Q: A lone tryptophan sits among the acidic loops of this site. What protein does it belong to, and what is the binder?

A: The target is a secreted protein from Actinomycetes, possibly just one domain, and the binder is a nanobody. All structures and binding effects here come from assessing modelled interfaces, not from measurement.

Q: I'll number each chain sequentially, without an antibody scheme, and compare each trial with the baseline, the best design so far.

Target: MSRPLLLLDVDGVLNPHGTTQPPVGYTEHHLFPEDEEPVRINPTHGAWITEASTVLDIAWATSWNDEANQLLAPLLHITPLPVITMPAPPFDPSDKIPLIAAYAQQRPAAWIDDLHTPEARSWAATRTNPTLLITADPTIGLTRDAIDHVIAWAKALDTPLTNP

Starting nanobody: QVQLQESGGGLVQAGDSLRLSCAASGRPIYDYRVGWFRQAPGKEREFVAASRLSAYYGDSVKGRFTISRNNAKNTVYLQMNSLKPEDTAVYYCVADGYYRPRSPYDESDYAYWGQGTQVTVSS

Backbone model:
Amino acid sequence: MSRPLLLLDVDGVLNPHGTTQPPVGYTEHHLFPEDEEPVRINPTHGAWITEASTVLDIAWATSWNDEANQLLAPLLHITPLPVITMPAPPFDPSDKIPLIAAYAQQRPAAWIDDLHTPEARSWAATRTNPTLLITADPTIGLTRDAIDHVIAWAKALDTPLTNP
Amino acid sequence: QVQLQESGGGLVQAGDSLRLSCAASGRPIYDYRVGWFRQAPGKEREFVAASRLSAYYGDSVKGRFTISRNNAKNTVYLQMNSLKPEDTAVYYCVADGYYRPRSPYDESDYAYWGQGTQVTVSS
């Protein structure tokens, strides 16, 4: 059996919004010239992602697509992660589900996002393999508690030695 | 998914103000870019305003129109001041769940559309 997956969103998770000031530990970056809103990044999340990568395979599950590696990964001081390519606009958050399902297949998977639609919950509930949804508060973003939960969840899986 | 229902249209005189409302249902609009397009008789649809964290306005309405939202009520508003006969149109509420749109101005990027509300400005 392959290692468990961590499927990671950006906006509302690594990039909190909805407040006038960035939360403590975040710096603001103007990565998109046509968008006057800055992206808020906390480099400490890079260390958390690296720690989680010791027990999970991590992939981007974000509408940023390749830009997550081009723009965000350097600011987090992480190497590029696999990208689950999301559809072009028009886009609904439930449009992630078929693409995430095709990528995850039979692997245990954790998915951190600020919005899990009813379709996402139904998908997770009907999977035969362990599936964990963690819904972040988009004004706070990714917390140490959330990453600890995912790591503990992955370690608690009885991963058989039959998976070379 | 998201259903959008506009209200507040009507007949007003030039110089008047009018406030349109867009009530969303099905999903919280916090993560959606919500906005307004309008279509005057015989013209193409025109971008009016859009909001998520910041607000964007079409050139013809800057300084006169203000978009706002109340996420707790799942509602977006368009305050229209100093109305002109040229503002006569059907106004459509629109929504898109894509956080990093290439442009707020392109109607093809918006997945959800209301049925529209008529605004008529007489001289």
């Amino acid at each position: 059996m392959s290692r468990p997956l961590l499927l990671l969103d950006v906006d509302g998770v690594l990039n909190p919004h909805g407040t006038t000031q960035p939360p403590v530990g975040y710096t603001e970056h103007h990565l998109f010239p046509e968008d006057e809103e800055p992206v808020r990044i906390n480099p400490t999340h890079g260390a958390w992602i690296t720690e989680a990568s010791t027990v999970l395979d991590i992939a981007w599950a974000t509408s940023w697509n390749d830009e997550a590696n081009q723009l965000l990964a350097p600011l987090l001081h992480i190497t590029p992660l696999p990208v689950i390519t999301m559809p072009a606009p028009p886009f609904d958050p439930s449009d992630k589900i078929p693409l995430i399902a095709a990528y995850a297949q039979q692997r245990p998977a954790a998915w951190i996002d600020d919005l899990h639609t009813p379709e996402a919950r139904s998908w997770a509930a009907t999977r035969t393999n362990p599936t964990l949804l963690i819904t972040a508060d988009p004004t706070i973003g990714l917390t140490r508690d959330a990453i600890d939960h995912v790591i503990a969840w992955a370690k608690a899986l009885d991963t058989p030695l039959t998976n070379p | 998914q998201v259903q959008l229902q506009e209200s507040g249209g009507g007949l007003v005189q030039a110089g008047d103000s009018l406030r349109l409302s867009c009530a969303a249902s099905g999903r919280p609009i916090y993560d959606y870019r919500v906005g307004w397009f309008r279509q005057a008789p015989g013209k193409e649809r025109e971008f009016v305003a859009a909001s998520r964290l910041s607000a964007y306005y079409g050139d013809s309405v800057k300084g006169r129109f203000t978009i706002s939202r109340n996420n707790a009520k799942n509602t977006v508003y368009l305050q229209m001041n100093s109305l002109k006969p040229e503002d006569t149109a059907v106004y459509y509420c629109v929504a898109d769940g894509y956080y990093r749109p290439r442009s707020p101005y392109d109607e093809s990027d918006y997945a959800y559309w209301g049925q529209g509300t008529q605004v008529t400005v007489s001289s």

Hypothetically, would Leu53Tyr in CDR2 make binding worse or better?

A: Neither, by prediction, so leucine stays. It rests against target His17 and Glu37, with a backbone hydrogen bond to the latter. The tyrosine variant has no reliable pose to explain the tie.

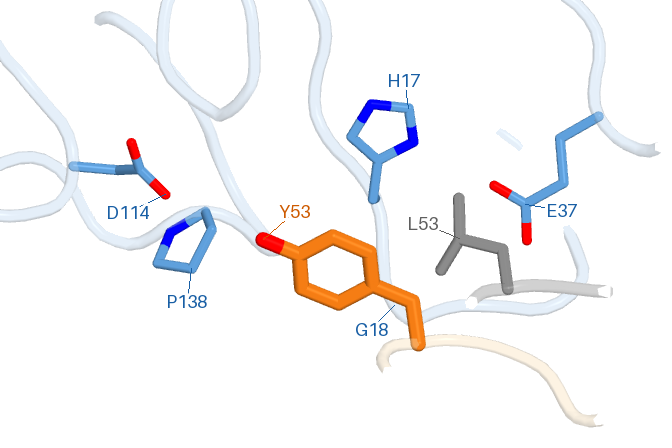
Leu53Tyr near target His17 and Glu37, with the old side chain gray, the new one orange and target residues blue. Throughout, dashed lines are the polar contacts of just the one model drawn; the discussion ignores those that don't recur across predictions.

Q: Does Tyr30Phe in CDR1 help or hurt?

A: Neither, in the model, and it is not kept. Tyrosine lies against target Pro138, while phenylalanine finds no steady partner. New contacts from binder Arg100 to target Asp11 and binder Ser103 to target Glu34 may compensate.

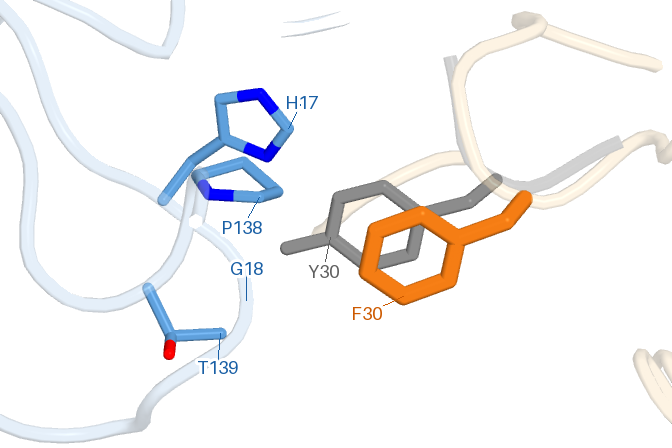
Tyr30Phe near target Pro138 and Thr139.

Q: Tell me plainly whether Tyr110Arg in CDR3 helps or harms.

A: It harms predicted binding. The tyrosine only grazes target Pro90, and the variant's placement is uncertain, so contacts don't explain the loss.

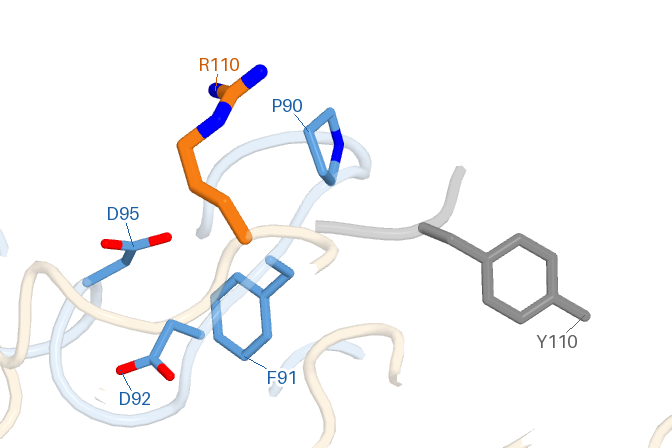
Tyr110Arg, overlaid on the earlier pose, near target Pro90 and Asp92.

Q: Would Tyr112Phe, also in CDR3, be worse or better?

A: Worse, as computed. Tyrosine touches target Asp92 and hydrogen-bonds to it. Phenylalanine lacks the hydroxyl, a plausible cause, though no dependable pose confirms it.

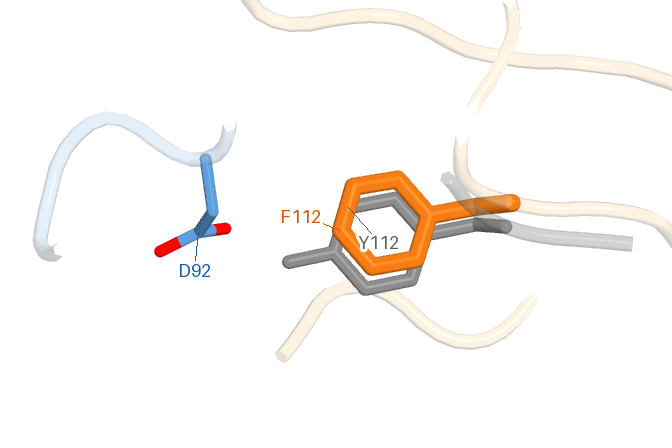
Tyr112Phe beside target Asp92.

Q: Back in CDR2, does Leu53Ser help or hurt?

A: It helps in the prediction and becomes the baseline. Serine gives up leucine's packing but keeps the backbone bond to target Glu37 and adds a hydrogen bond to the backbone of target Gly18. A small polar group seems to suit this spot better than leucine or tyrosine. Elsewhere, binder Tyr98 and Arg100 gain bonds to target Asp113 and Asp11, while binder Tyr32 and Tyr112 lose some packing.

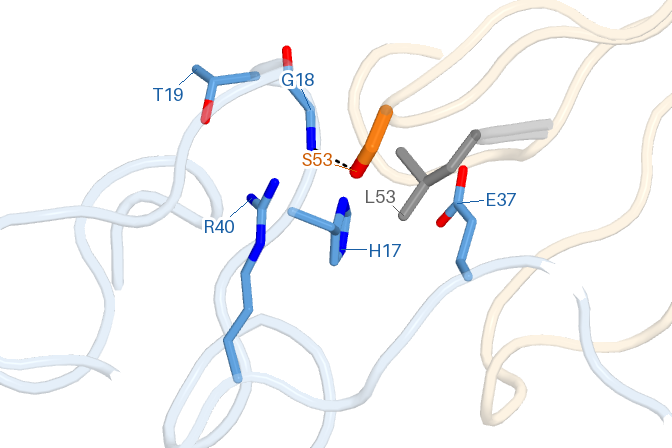
Ser53 replacing leucine near target His17, Gly18 and Glu37.

Q: Plainly, does Tyr30Asp help or harm?

A: It is expected to harm. The ring against target Pro138 goes, and a negative charge arrives near target Asp114. Since phenylalanine is tolerated, lost bulk or repulsion could be responsible, but the pose is unresolved.

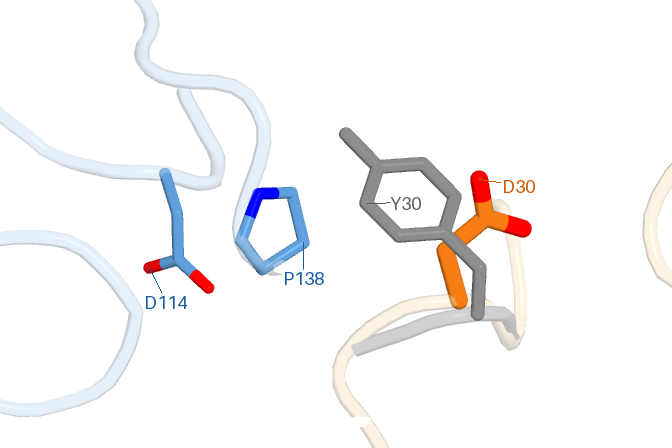
Tyr30Asp, overlaid on the earlier pose, near target Asp114 and Pro138.

Q: Would Pro101Ile in CDR3 make the binder worse or better?

A: Worse, the model says. Proline just brushes target Asp11, Asn15, Asp35 and Glu37. With no trustworthy pose for isoleucine, I can only suggest that proline's rigidity helps shape the loop.

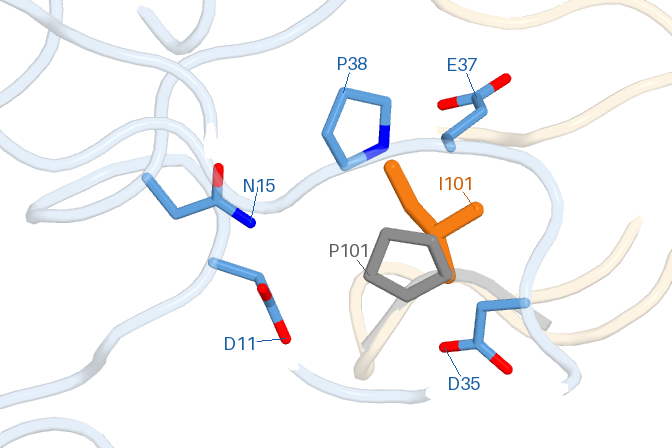
Pro101Ile near target Asp11, Asn15, Asp35 and Glu37.

Q: Does Arg27Lys in CDR1 help or hurt?

A: It hurts predicted binding badly. Arginine forms salt bridges with target Asp92 and Glu119 and leans on target Thr117. Lysine keeps the charge, but its single amino group may not span both acids as the broad guanidinium does. The variant cannot be placed with confidence.

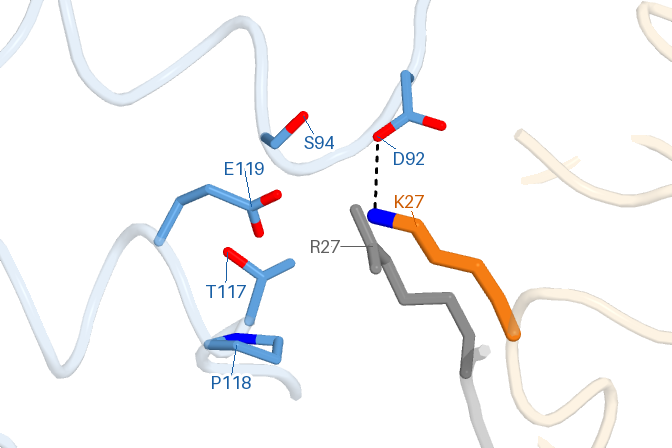
Arg27Lys near target Asp92, Thr117 and Glu119.

Q: Tell me whether Tyr32Leu, in the same loop, helps or harms.

A: It harms, by prediction. In this baseline the tyrosine sits against target Leu115. Leucine may not reproduce the ring's reach and flat face, although its own contacts are unclear.

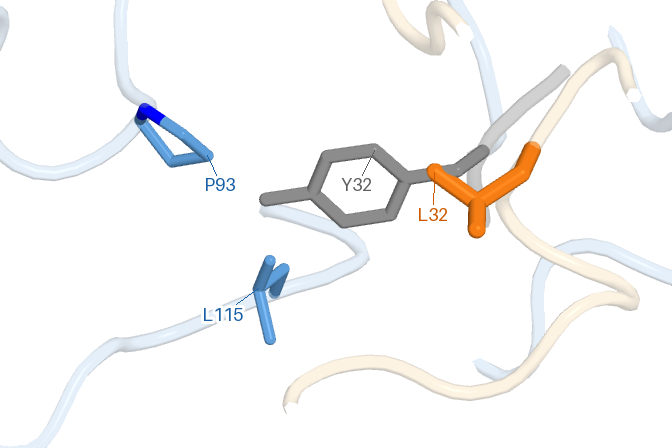
Tyr32Leu near target Pro93 and Leu115.

Q: Hypothetically, is Arg102Glu in CDR3 worse or better?

A: Far worse, as modelled. Arginine packs against target Pro89, and no firm pose emerges for glutamate. Reversing the charge beside so acidic a surface probably brings repulsion.

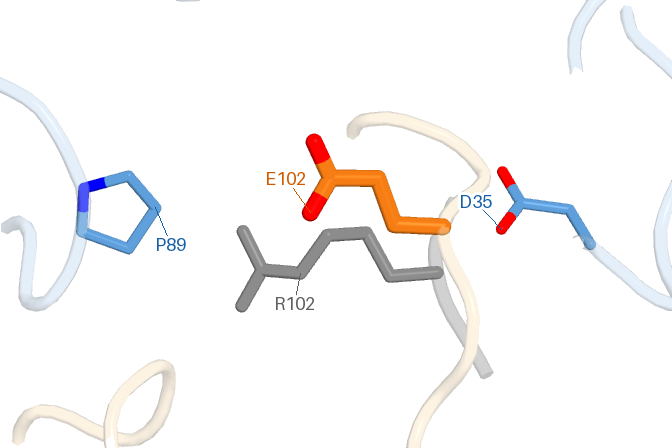
Arg102Glu near target Asp35 and Pro89.

Q: Does Ser54Tyr in CDR2 help or hurt?

A: It helps greatly in the prediction and joins Ser53 in the baseline. Serine offers only a backbone bond to target Glu37. Tyrosine nestles against target Thr20, Glu28, Glu37 and Pro38 and hydrogen-bonds to target Glu28 and Arg40, so a ring with a polar tip apparently fills unused space. Binder Arg33 and Arg52 also gain salt bridges to target Asp35 and Glu37. Some contacts go, including binder Tyr112's bond to target Asp92, which therefore seems dispensable in this arrangement.

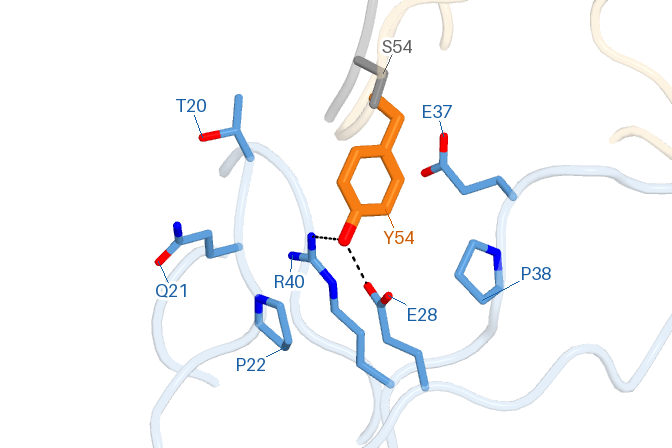
Ser54Tyr among target Thr20, Glu28, Glu37, Pro38 and Arg40.

Q: Plainly, does Tyr105Arg in CDR3 help or harm?

A: It helps computed binding and is carried forward. Tyrosine packs against target Glu36 and hydrogen-bonds to it. Arginine keeps the packing and forms a salt bridge instead, and that charge pairing is the likely gain.

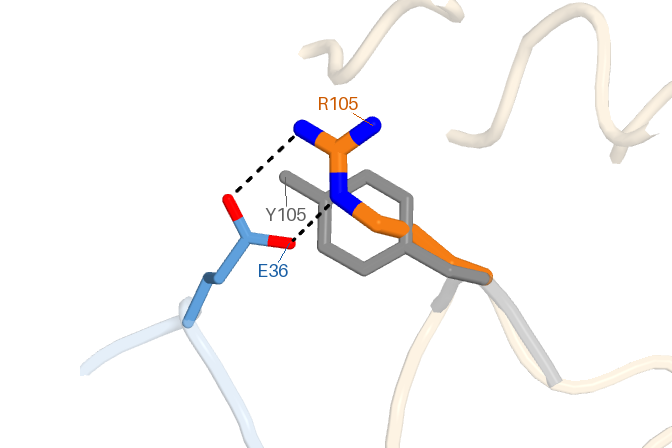
Tyr105Arg beside target Glu36.

Q: Would Gly97Lys in CDR3 be worse or better?

A: Worse, by prediction. Glycine makes a backbone-to-backbone hydrogen bond with target Phe91. Lysine loses it, instead touching target Pro93 and Leu115 and forming a salt bridge with target Asp114. CDR1 contacts shift too: binder Arg27, Pro28 and Tyr30 lose their hold on target Thr117, Leu115 and Asp114, respectively. The new contacts apparently don't repay those losses.

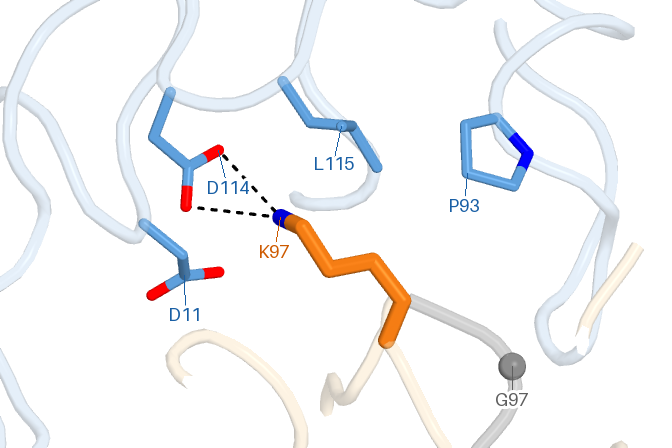
Gly97Lys near target Pro93, Asp114 and Leu115, with the old binder overlaid on the new pose.

Q: Does Tyr56His in CDR2 help or hurt?

A: It hurts in the model. Tyrosine covers target Glu36 and Glu37 and bonds to both the backbone and side chain of Glu37. The smaller histidine keeps only the Glu36 packing and one bond to Glu37. Binder Arg100 also loses its links to target Ser63 and Glu67, so the cost may extend beyond CDR2.

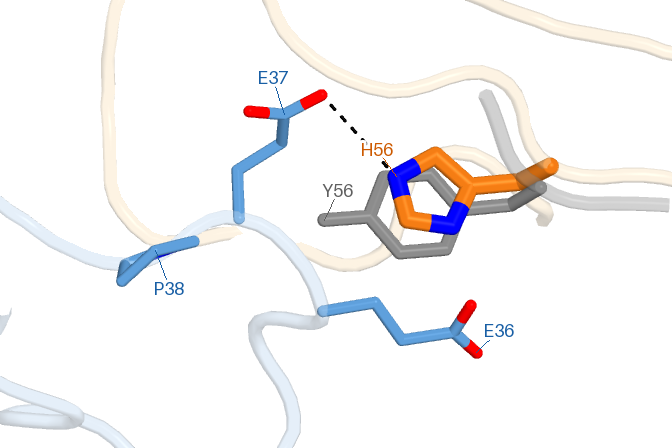
Tyr56His near target Glu36, Glu37 and Pro38.

Q: Tell me plainly whether Gly97Leu helps or harms.

A: It harms predicted binding severely. Like lysine, leucine meets target Pro93 and Leu115 at the expense of the Phe91 backbone bond and the same binder Pro28 and Tyr30 contacts. It offers no salt bridge, and binder Arg33 loses its own to target Asp35, despite a few gains elsewhere. Both substitutions suggest that bulk here prevents a close backbone approach.

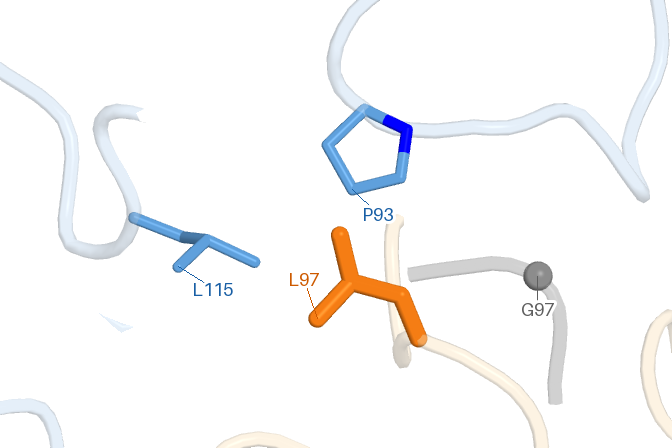
Gly97Leu near target Pro93 and Leu115, with the old binder overlaid on the new pose.

Q: Which design comes out best?

A: The one carrying Leu53Ser, Ser54Tyr and Tyr105Arg. It is predicted to bind far better than the start, with a confidently modelled interface.

Final nanobody: QVQLQESGGGLVQAGDSLRLSCAASGRPIYDYRVGWFRQAPGKEREFVAASRSYAYYGDSVKGRFTISRNNAKNTVYLQMNSLKPEDTAVYYCVADGYYRPRSPRDESDYAYWGQGTQVTVSS

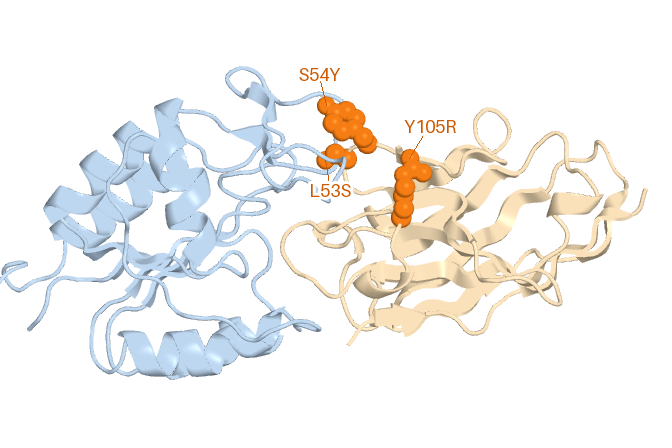
The whole final complex, with the target pale blue, the binder pale orange and the changed side chains as orange spheres.

Q: What does this target want from a binder?

A: The predictions favor well-placed arginines against its acids: binder Arg27 between target Asp92 and Glu119, and binder Arg105 at target Glu36. Binder Arg100 adds a salt bridge to target Glu67 and rests on target Phe32 and the lone tryptophan, Trp64, though no trial replaces it.

In CDR2, they favor a small polar residue at 53 and tyrosines at 54 and 56, which combine packing with hydrogen bonds around target Glu28 and Glu37. Elsewhere in the binder, they favor keeping Gly97, Pro101, Arg102 and the rings at 30, 32, 110 and 112.

They argue against acids at binder positions 30 and 102, bulk at 97, and assuming that a similar side chain will do, as with lysine at 27 or phenylalanine at 112.